Nanobody substitutions against the molybdopterin synthase sulfur carrier subunit

The surface covered by the nanobody lay across several strands and loops of the molybdopterin synthase sulfur carrier subunit from Bacillales. It combined hydrophobic strand residues, a loop bearing two glutamates and a tyrosine, and the proline-containing tail of the chain. All structures and changes in binding described here came from computational prediction, with nothing measured at the bench.

Target sequence: MIRVLYFAGLRDLTGKPEEIIDRREWTVQGFMDWAKATYPEFGDKTVFVAINEEYARPDDVIQAGDTVAMIPPVSGG

Starting nanobody sequence: QLQLVESGGGLVQAGGSMRLSCAASKVVGPDSVGWHRQAPGKQRELVAKIVGDSTDYADSVKGRFTISRDNTKNTVYLQMNSLKVEDTAVYYCAADDYFYKRSYWGQGTQVTVSS

Predicted complex (target, then binder):
Amino acid sequence: MIRVLYFAGLRDLTGKPEEIIDRREWTVQGFMDWAKATYPEFGDKTVFVAINEEYARPDDVIQAGDTVAMIPPVSGG
Amino acid sequence: QLQLVESGGGLVQAGGSMRLSCAASKVVGPDSVGWHRQAPGKQRELVAKIVGDSTDYADSVKGRFTISRDNTKNTVYLQMNSLKVEDTAVYYCAADDYFYKRSYWGQGTQVTVSS
């Protein structure tokens, strides 16, 4: 099981603050592709992904038991 | 835990150029990354910072220093041109993670500008 947390405007886009996904392993890129397919309003938005509060690259792997955060970019300083 | 390591410092003649590098051990995310400096007996001051595509510079270095980022290497650079003796200081790389409220500092690298 993977726990996904949505922050700021992403909570409105998904209609939920979090969800549980029945997967054991997932690349960050694969997760991002799934999110865009599941919630089309993501579109081309830039989103940062963190695994257990550490920012991740697209080729990093999410494991069962991980908490994944989707964080919108900080615009301006 | 994110670690920042500065390199590229040393001795340079006034009017010369030098490039500092700040290597991050992990992805920095949406954080601001910047350079600060501290001359002997003075307070540490912000020199340059980069947040996303936005850059900001201290007035004393505008037009002479350029900050840039290579996200594929998790590295931030400070290109210093037209160096002055007054630029002599220890230069620190710093990152601020506003989302998780974490701040990171490097150990610093000495830049000495001789006349």

Residues are numbered sequentially along each chain, not by an antibody scheme. In the starting binder's CDR1 loop, Lys26 formed a salt bridge with target Glu54, while Val27 and Pro30 lay against target Tyr55. From CDR3, Asp97 hydrogen-bonded to that same tyrosine, Phe99 and Tyr100 covered target Ile71, and Arg102 engaged target Glu53 and Glu54.

The first candidate carried F99Y, and its predicted binding outlook was positive. Binder Phe99 had rested on target Phe7 and Ile71. Tyrosine kept both contacts, reached target Pro72 and Val74, and hydrogen-bonded to the Pro72 backbone, while binder Tyr100 gained contact with target Phe7. The added hydroxyl probably anchored the ring to the target's tail without sacrificing hydrophobic packing. The substitution was carried forward.

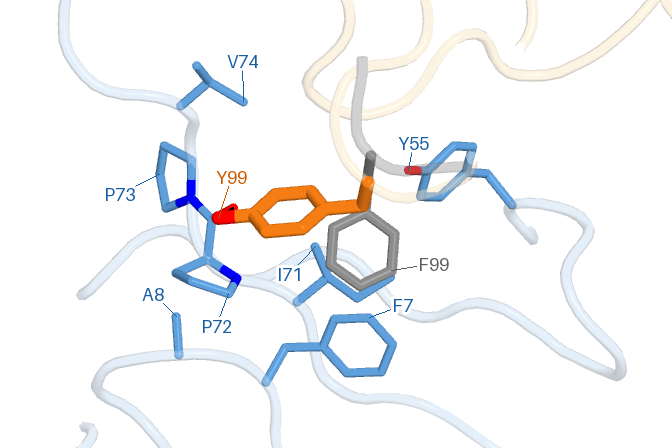
F99Y with target Phe7, Ile71, Pro72 and Val74, showing the old side chain in gray, the new one in orange and target residues in blue. Here and below, any dashes link polar atoms that lie close in one sampled model; the text follows the consensus of the predictions, so the two can differ.

Next came Y99W, for which predicted affinity worsened greatly. The model could not place this binder with confidence, leaving no new contacts to interpret. Tryptophan is bulkier than tyrosine and lacks its hydroxyl, so it may have neither fitted against target Phe7 and Ile71 nor preserved the bond to Pro72. Tyr99 stayed.

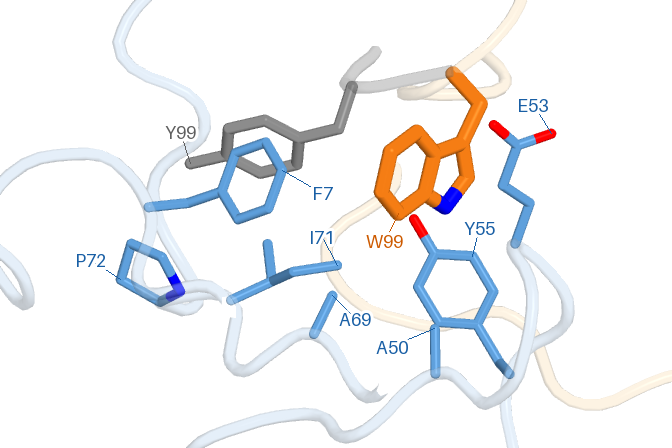
Y99W with target Phe7, Ile71 and Pro72.

Once P30W was introduced, the nanobody became a far weaker binder in the prediction. Binder Pro30 had sat against target Phe48 and Tyr55, and the variant had no reliable bound arrangement. A compact proline both packs well on aromatic rings and restrains its loop, and a large indole could have upset either role. The candidate was dropped.

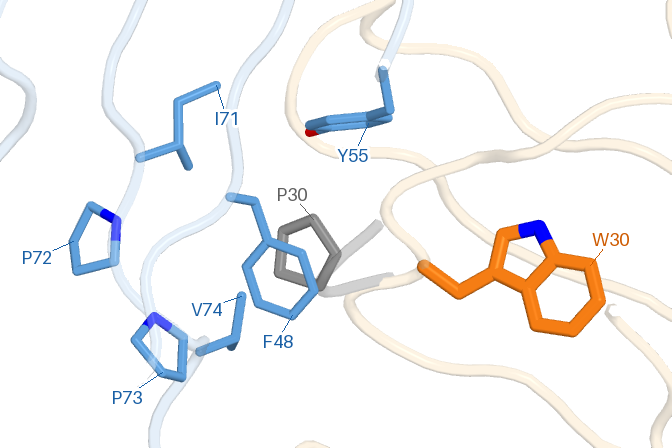
P30W laid onto the earlier design's pose, with target Phe48 and Tyr55.

Between the best design so far and the Y100I variant, the better predicted binder was the former, by a wide margin. Binder Tyr100 had spanned target Phe7, Ala50, Glu53, Tyr55 and Ile71, linking the strands to the acidic loop. The isoleucine complex was too uncertain to read, but a shorter, branched side chain probably could not cover that area.

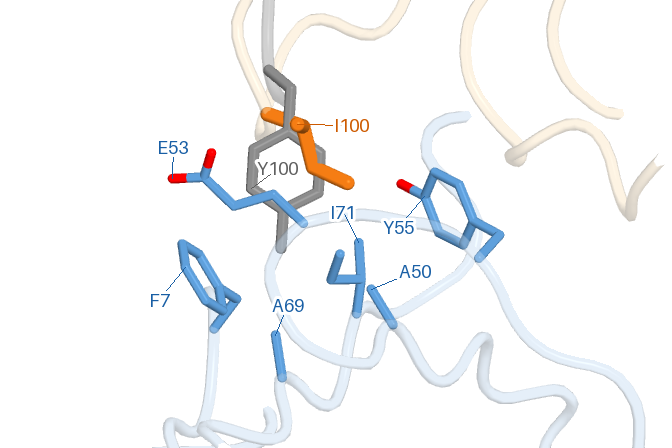
Y100I with target Phe7, Ala50, Glu53, Tyr55 and Ile71.

Modeling suggested that, upon G29K, the binder lost much of its affinity. Gly29 in CDR1 had only grazed target Phe48 and Tyr55, and the lysine variant could not be positioned reliably, so contacts did not explain the loss. The loop may have needed glycine's small size or backbone freedom, and glycine was kept.

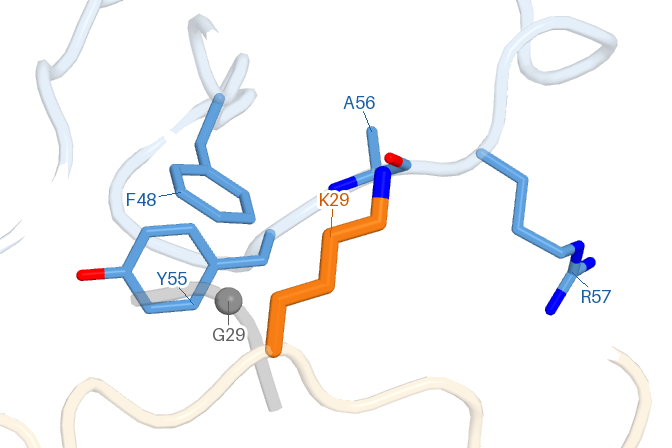
G29K laid onto the earlier design's pose, with target Phe48, Tyr55, Ala56 and Arg57.

For variant Y99L, computed affinity was far lower than for the best design so far. No trustworthy complex emerged. Leucine is hydrophobic, but it offers neither a flat ring for target Phe7 and Ile71 nor a hydroxyl for the Pro72 backbone, which suggested that hydrophobicity alone was insufficient here.

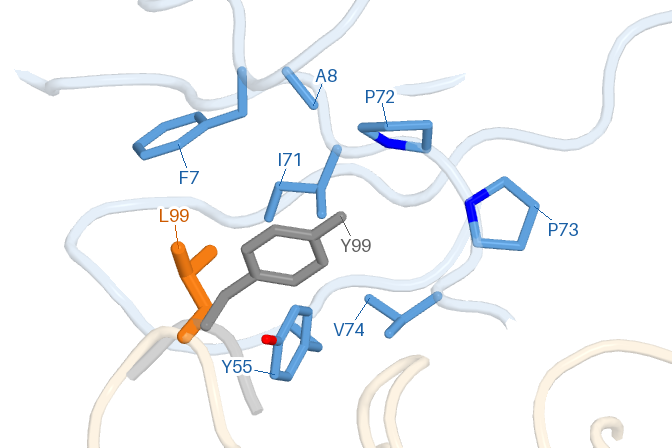
Y99L with target Phe7, Ile71, Pro72 and Val74.

With Y100V, the predicted binding outlook was strongly negative. The binder's placement was again unresolved. Valine is even shorter than isoleucine and presumably fell short of bridging target Ile71 and Tyr55 as the tyrosine had. The binder retained Tyr100.

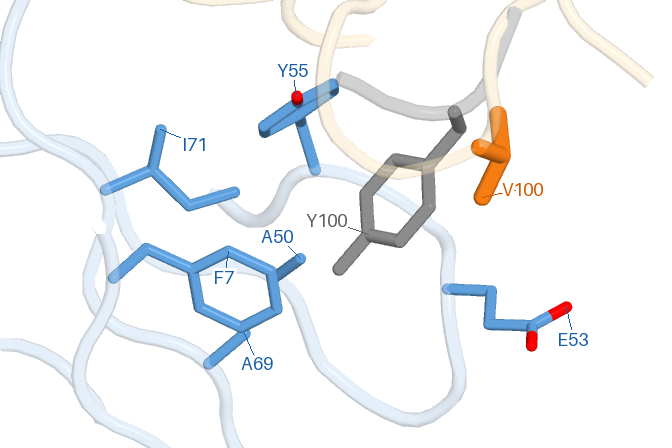
Y100V with target Phe7, Ala50, Glu53, Tyr55 and Ile71.

The next substitution was P30I, and modeled affinity worsened sharply. There was no dependable structure to show whether isoleucine still met target Phe48 and Tyr55. Since a moderately sized hydrophobic residue fared poorly, as tryptophan had, proline's particular shape or rigidity seemed to matter. Binder Pro30 remained.

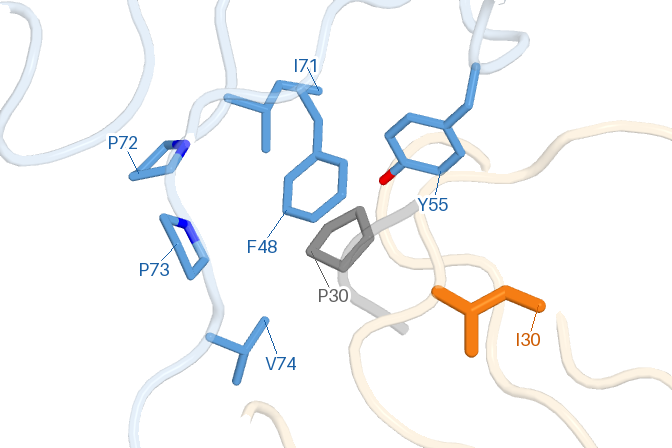
P30I laid onto the earlier design's pose, with target Phe48 and Tyr55.

Once V28L was introduced, the nanobody was predicted to bind more tightly. Both valine and leucine at this CDR1 position only brushed target Tyr55, so direct contacts did not account for the gain. An effect on the loop's own conformation was possible. Leu28 joined Tyr99 in the best design so far.

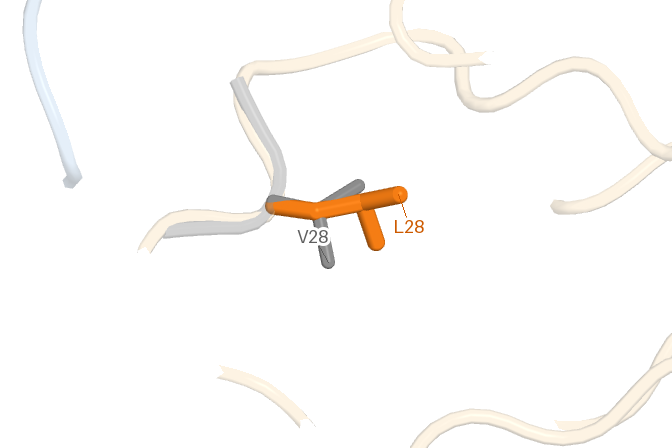
V28L, with no target residue close enough to be drawn.

Of the best design so far and a candidate combining V27Y and D31F, the better predicted binder was the candidate. In CDR1, Tyr27 kept valine's contacts with target Tyr55 and Arg57 and also met Ala56. Binder Phe31 settled against target Tyr55, which the aspartate had scarcely reached. More aromatic surface around this target loop plausibly helped, although neither substitution could be credited separately. Both were carried forward.

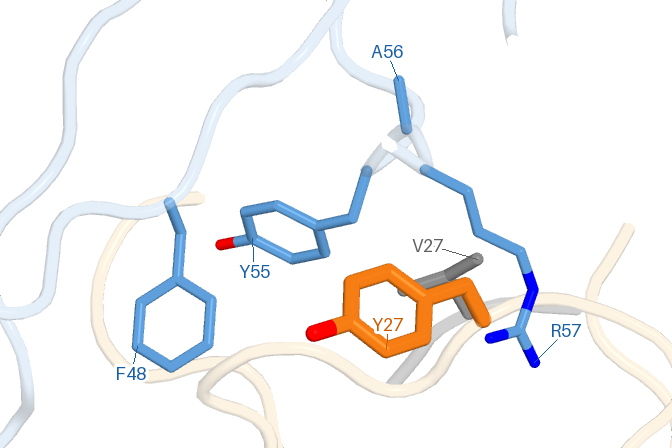
V27Y with target Phe48, Tyr55, Ala56 and Arg57.

Modeling indicated that, with Y100L, the binder lost a great deal of affinity. Leucine still touched target Phe7, Glu53, Tyr55 and Ile71 but no longer reached Ala50. Next door, binder Tyr99 picked up target Ala8 and lost its hydrogen bond to target Pro72. The ring at position 100 may therefore have both filled its own site and helped orient its neighbor. Leucine was not adopted.

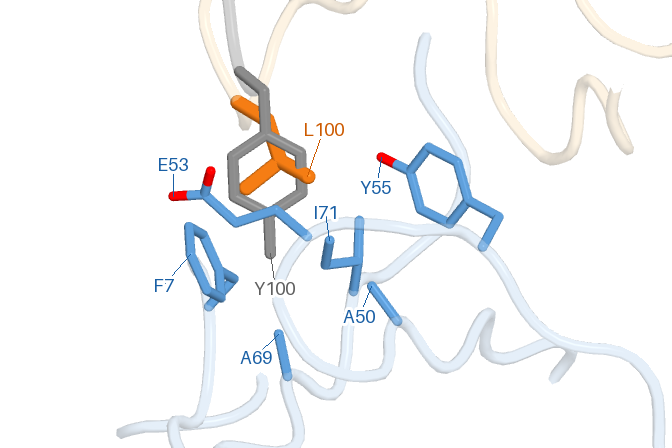
Y100L with target Phe7, Ala50, Glu53, Tyr55 and Ile71.

Variant Y99F had lower predicted affinity than the best design so far. Restoring phenylalanine preserved packing on target Phe7 and Ile71 but removed the contact and hydrogen bond with Pro72. Binder Tyr100 also parted from target Phe7, and binder Val51 from target Val74. Because the two side chains differ only by a hydroxyl, this supported an anchoring role for that group, and Tyr99 was kept.

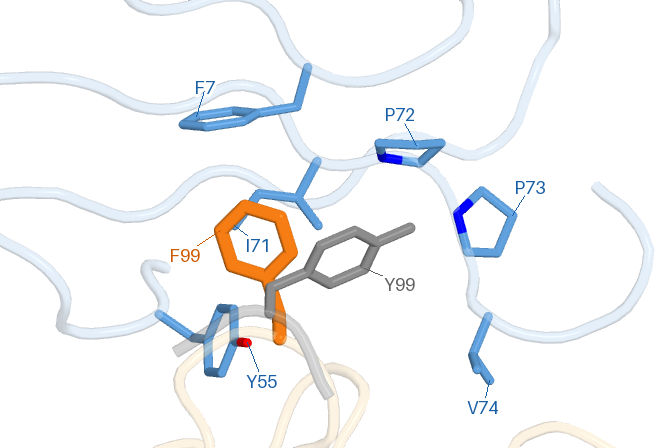
Y99F with target Phe7, Ile71, Pro72 and Val74.

For Y100E together with R102N, the computed binding outlook was strongly negative. Binder Tyr100 had covered a largely hydrophobic patch and Arg102 had hydrogen-bonded to the backbone of target Glu53, whereas the variant yielded no credible complex. Adding a negative charge and removing a positive one near target Glu53 and Glu54 may have compounded the loss of the ring. The two effects could not be separated, and the pair was discarded.

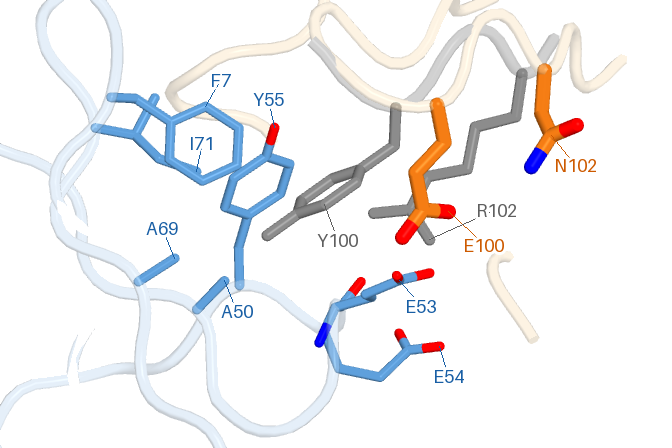
Y100E and R102N laid onto the earlier design's pose, with target Ala50, Glu53, Glu54, Tyr55 and Ile71.

V51I followed, and predicted affinity was roughly maintained. This CDR2 residue leaned on target Val74 whether it was valine or isoleucine. The extra carbon apparently added little to a small hydrophobic contact with the tail, and the binder kept Val51.

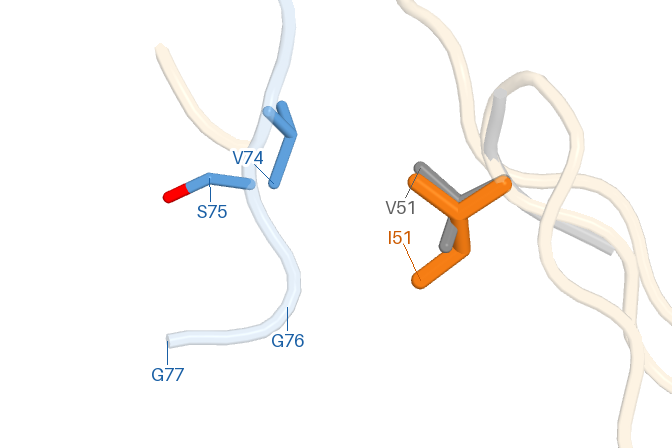
V51I with target Val74, Ser75, Gly76 and Gly77.

Once Y27V and Y99R were introduced together, the nanobody became a much weaker predicted binder. Binder Val27 met target Tyr55, Ala56 and Arg57 just as tyrosine had, so the Ala56 contact did not require a ring. Binder Arg99 retained target Phe7 but lost Ile71, Pro72 and the backbone hydrogen bond, and binder Tyr100 lost target Phe7. The contacts pointed toward position 99, where a flexible, charged chain would suit the hydrophobic surface poorly, but did not prove it responsible. Neither substitution was kept.

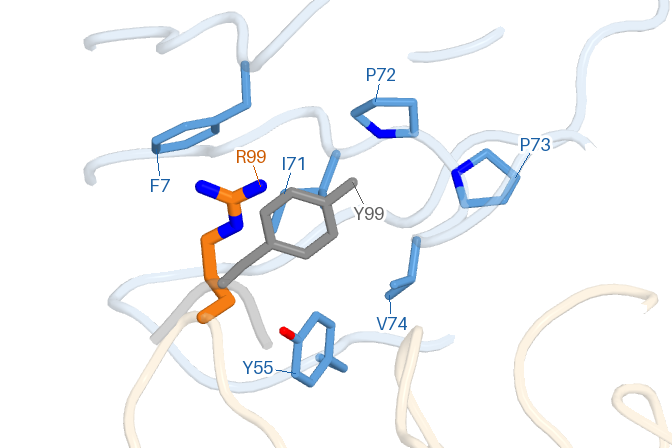
Y99R with target Phe7, Ile71 and Pro72.

Between the best design so far and the variant with G29V and V51E, the prediction favored the former. Binder Val29, like glycine, made only glancing contact with target Phe48, while binder Glu51 largely gave up the packing on target Val74. A carboxylate is a poor partner for valine, though restricting the CDR1 backbone could also have contributed. Both substitutions were set aside.

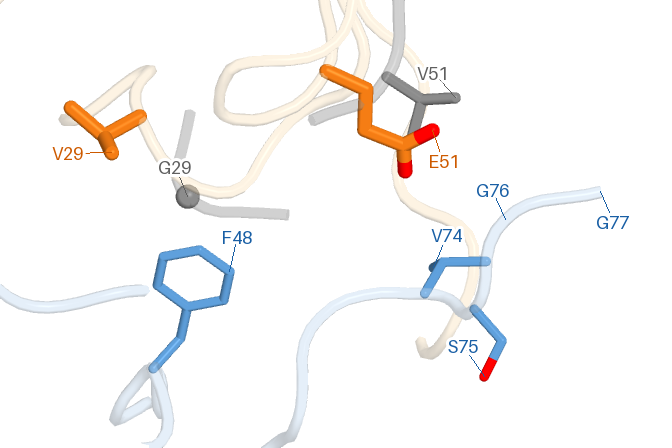
V51E and G29V with target Phe48, Val74 and Ser75.

Y99L was tried again, now alongside Tyr27, Leu28 and Phe31, and modeling suggested a large loss of affinity. This time the contacts could be read. Leucine lay on target Phe7 and Ile71 but lost Pro72 and its hydrogen bond, and binder Tyr100 came away from target Phe7 and Ile71. The adjacent CDR3 tyrosines again appeared to support each other, and both stayed.

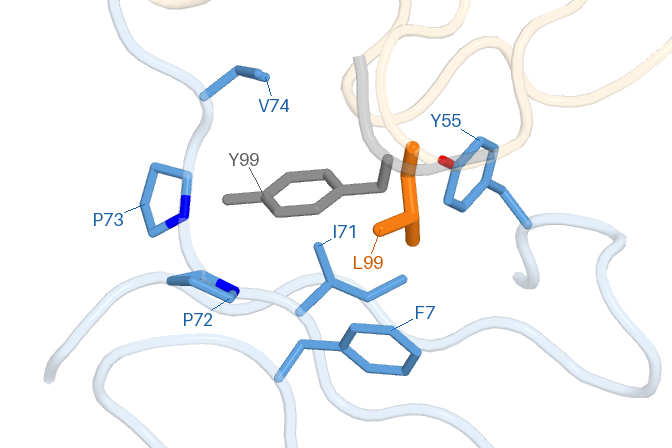
Y99L with target Phe7, Tyr55, Ile71 and Pro72.

For variant Y27R, predicted affinity was far below that of the best design so far. Binder Tyr27 had lain along target Tyr55, Ala56 and Arg57, whereas arginine merely skimmed Tyr55, Ala56 and Pro58. Lost packing, perhaps with repulsion from target Arg57, was a likely cause. The candidate was dropped.

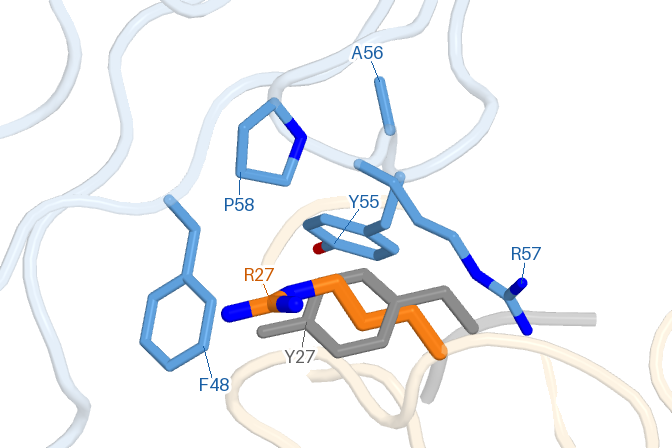
Y27R with target Tyr55, Ala56, Arg57 and Pro58.

With R102W, the modeled binding outlook was strongly negative. Tryptophan at this CDR3 position rested against target Glu53 but lacked arginine's hydrogen bond to its backbone. Nonpolar bulk seemed a poor replacement for a positively charged donor beside an acidic loop, and the binder kept Arg102.

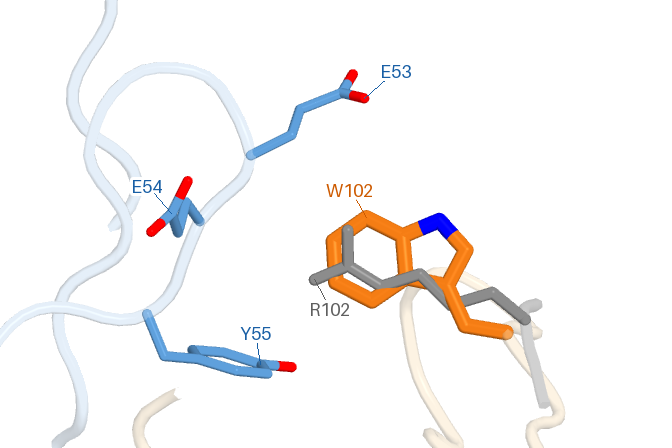
R102W with target Glu53, Glu54 and Tyr55.

The best design overall carried V27Y, V28L, D31F and F99Y. It was predicted to bind far better than the starting nanobody, and its interface was modeled with confidence.

Final nanobody sequence: QLQLVESGGGLVQAGGSMRLSCAASKYLGPFSVGWHRQAPGKQRELVAKIVGDSTDYADSVKGRFTISRDNTKNTVYLQMNSLKVEDTAVYYCAADDYYYKRSYWGQGTQVTVSS

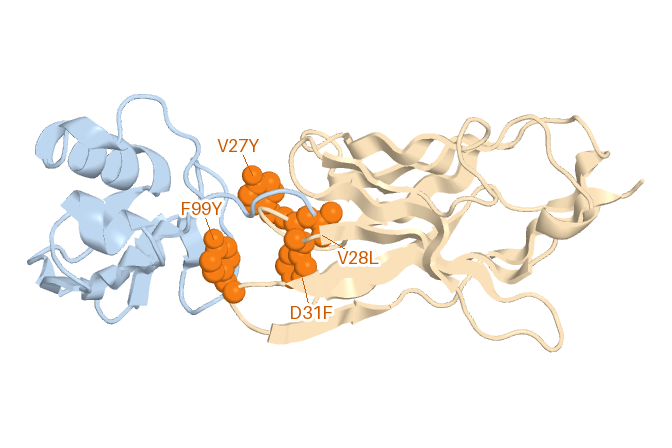
The whole final complex, with the target in pale blue, the binder in pale orange and side chains that differ from the start as orange spheres.

Taken together, the predictions favored a pair of tyrosines at the center of the binder's CDR3. Position 99 did best with a ring on target Phe7 and Ile71 and a hydroxyl within reach of the Pro72 backbone, and position 100 with a ring stretching from those hydrophobic residues to target Ala50, Glu53 and Tyr55. In CDR1 they favored Gly29, a compact Pro30 against target Phe48 and Tyr55, the combination of Tyr27 and Phe31 around target Tyr55, and Leu28, for reasons the contacts left open. Beside target Val74, which binder Tyr98 also touched, valine and isoleucine served about equally at binder position 51. Among polar contacts, they favored binder Arg102 on the backbone of target Glu53. The links from binder Lys26 to target Glu54 and from binder Asp97 to target Tyr55 persisted but were never varied.

The predictions argued against aliphatic replacements for either CDR3 tyrosine, tryptophan at binder positions 30, 99 or 102, isoleucine at 30, lysine at 29 and arginine at 27. Charged residues at 51, 99 and 100 also appeared only in candidates with weaker predicted binding, although each came with a second substitution.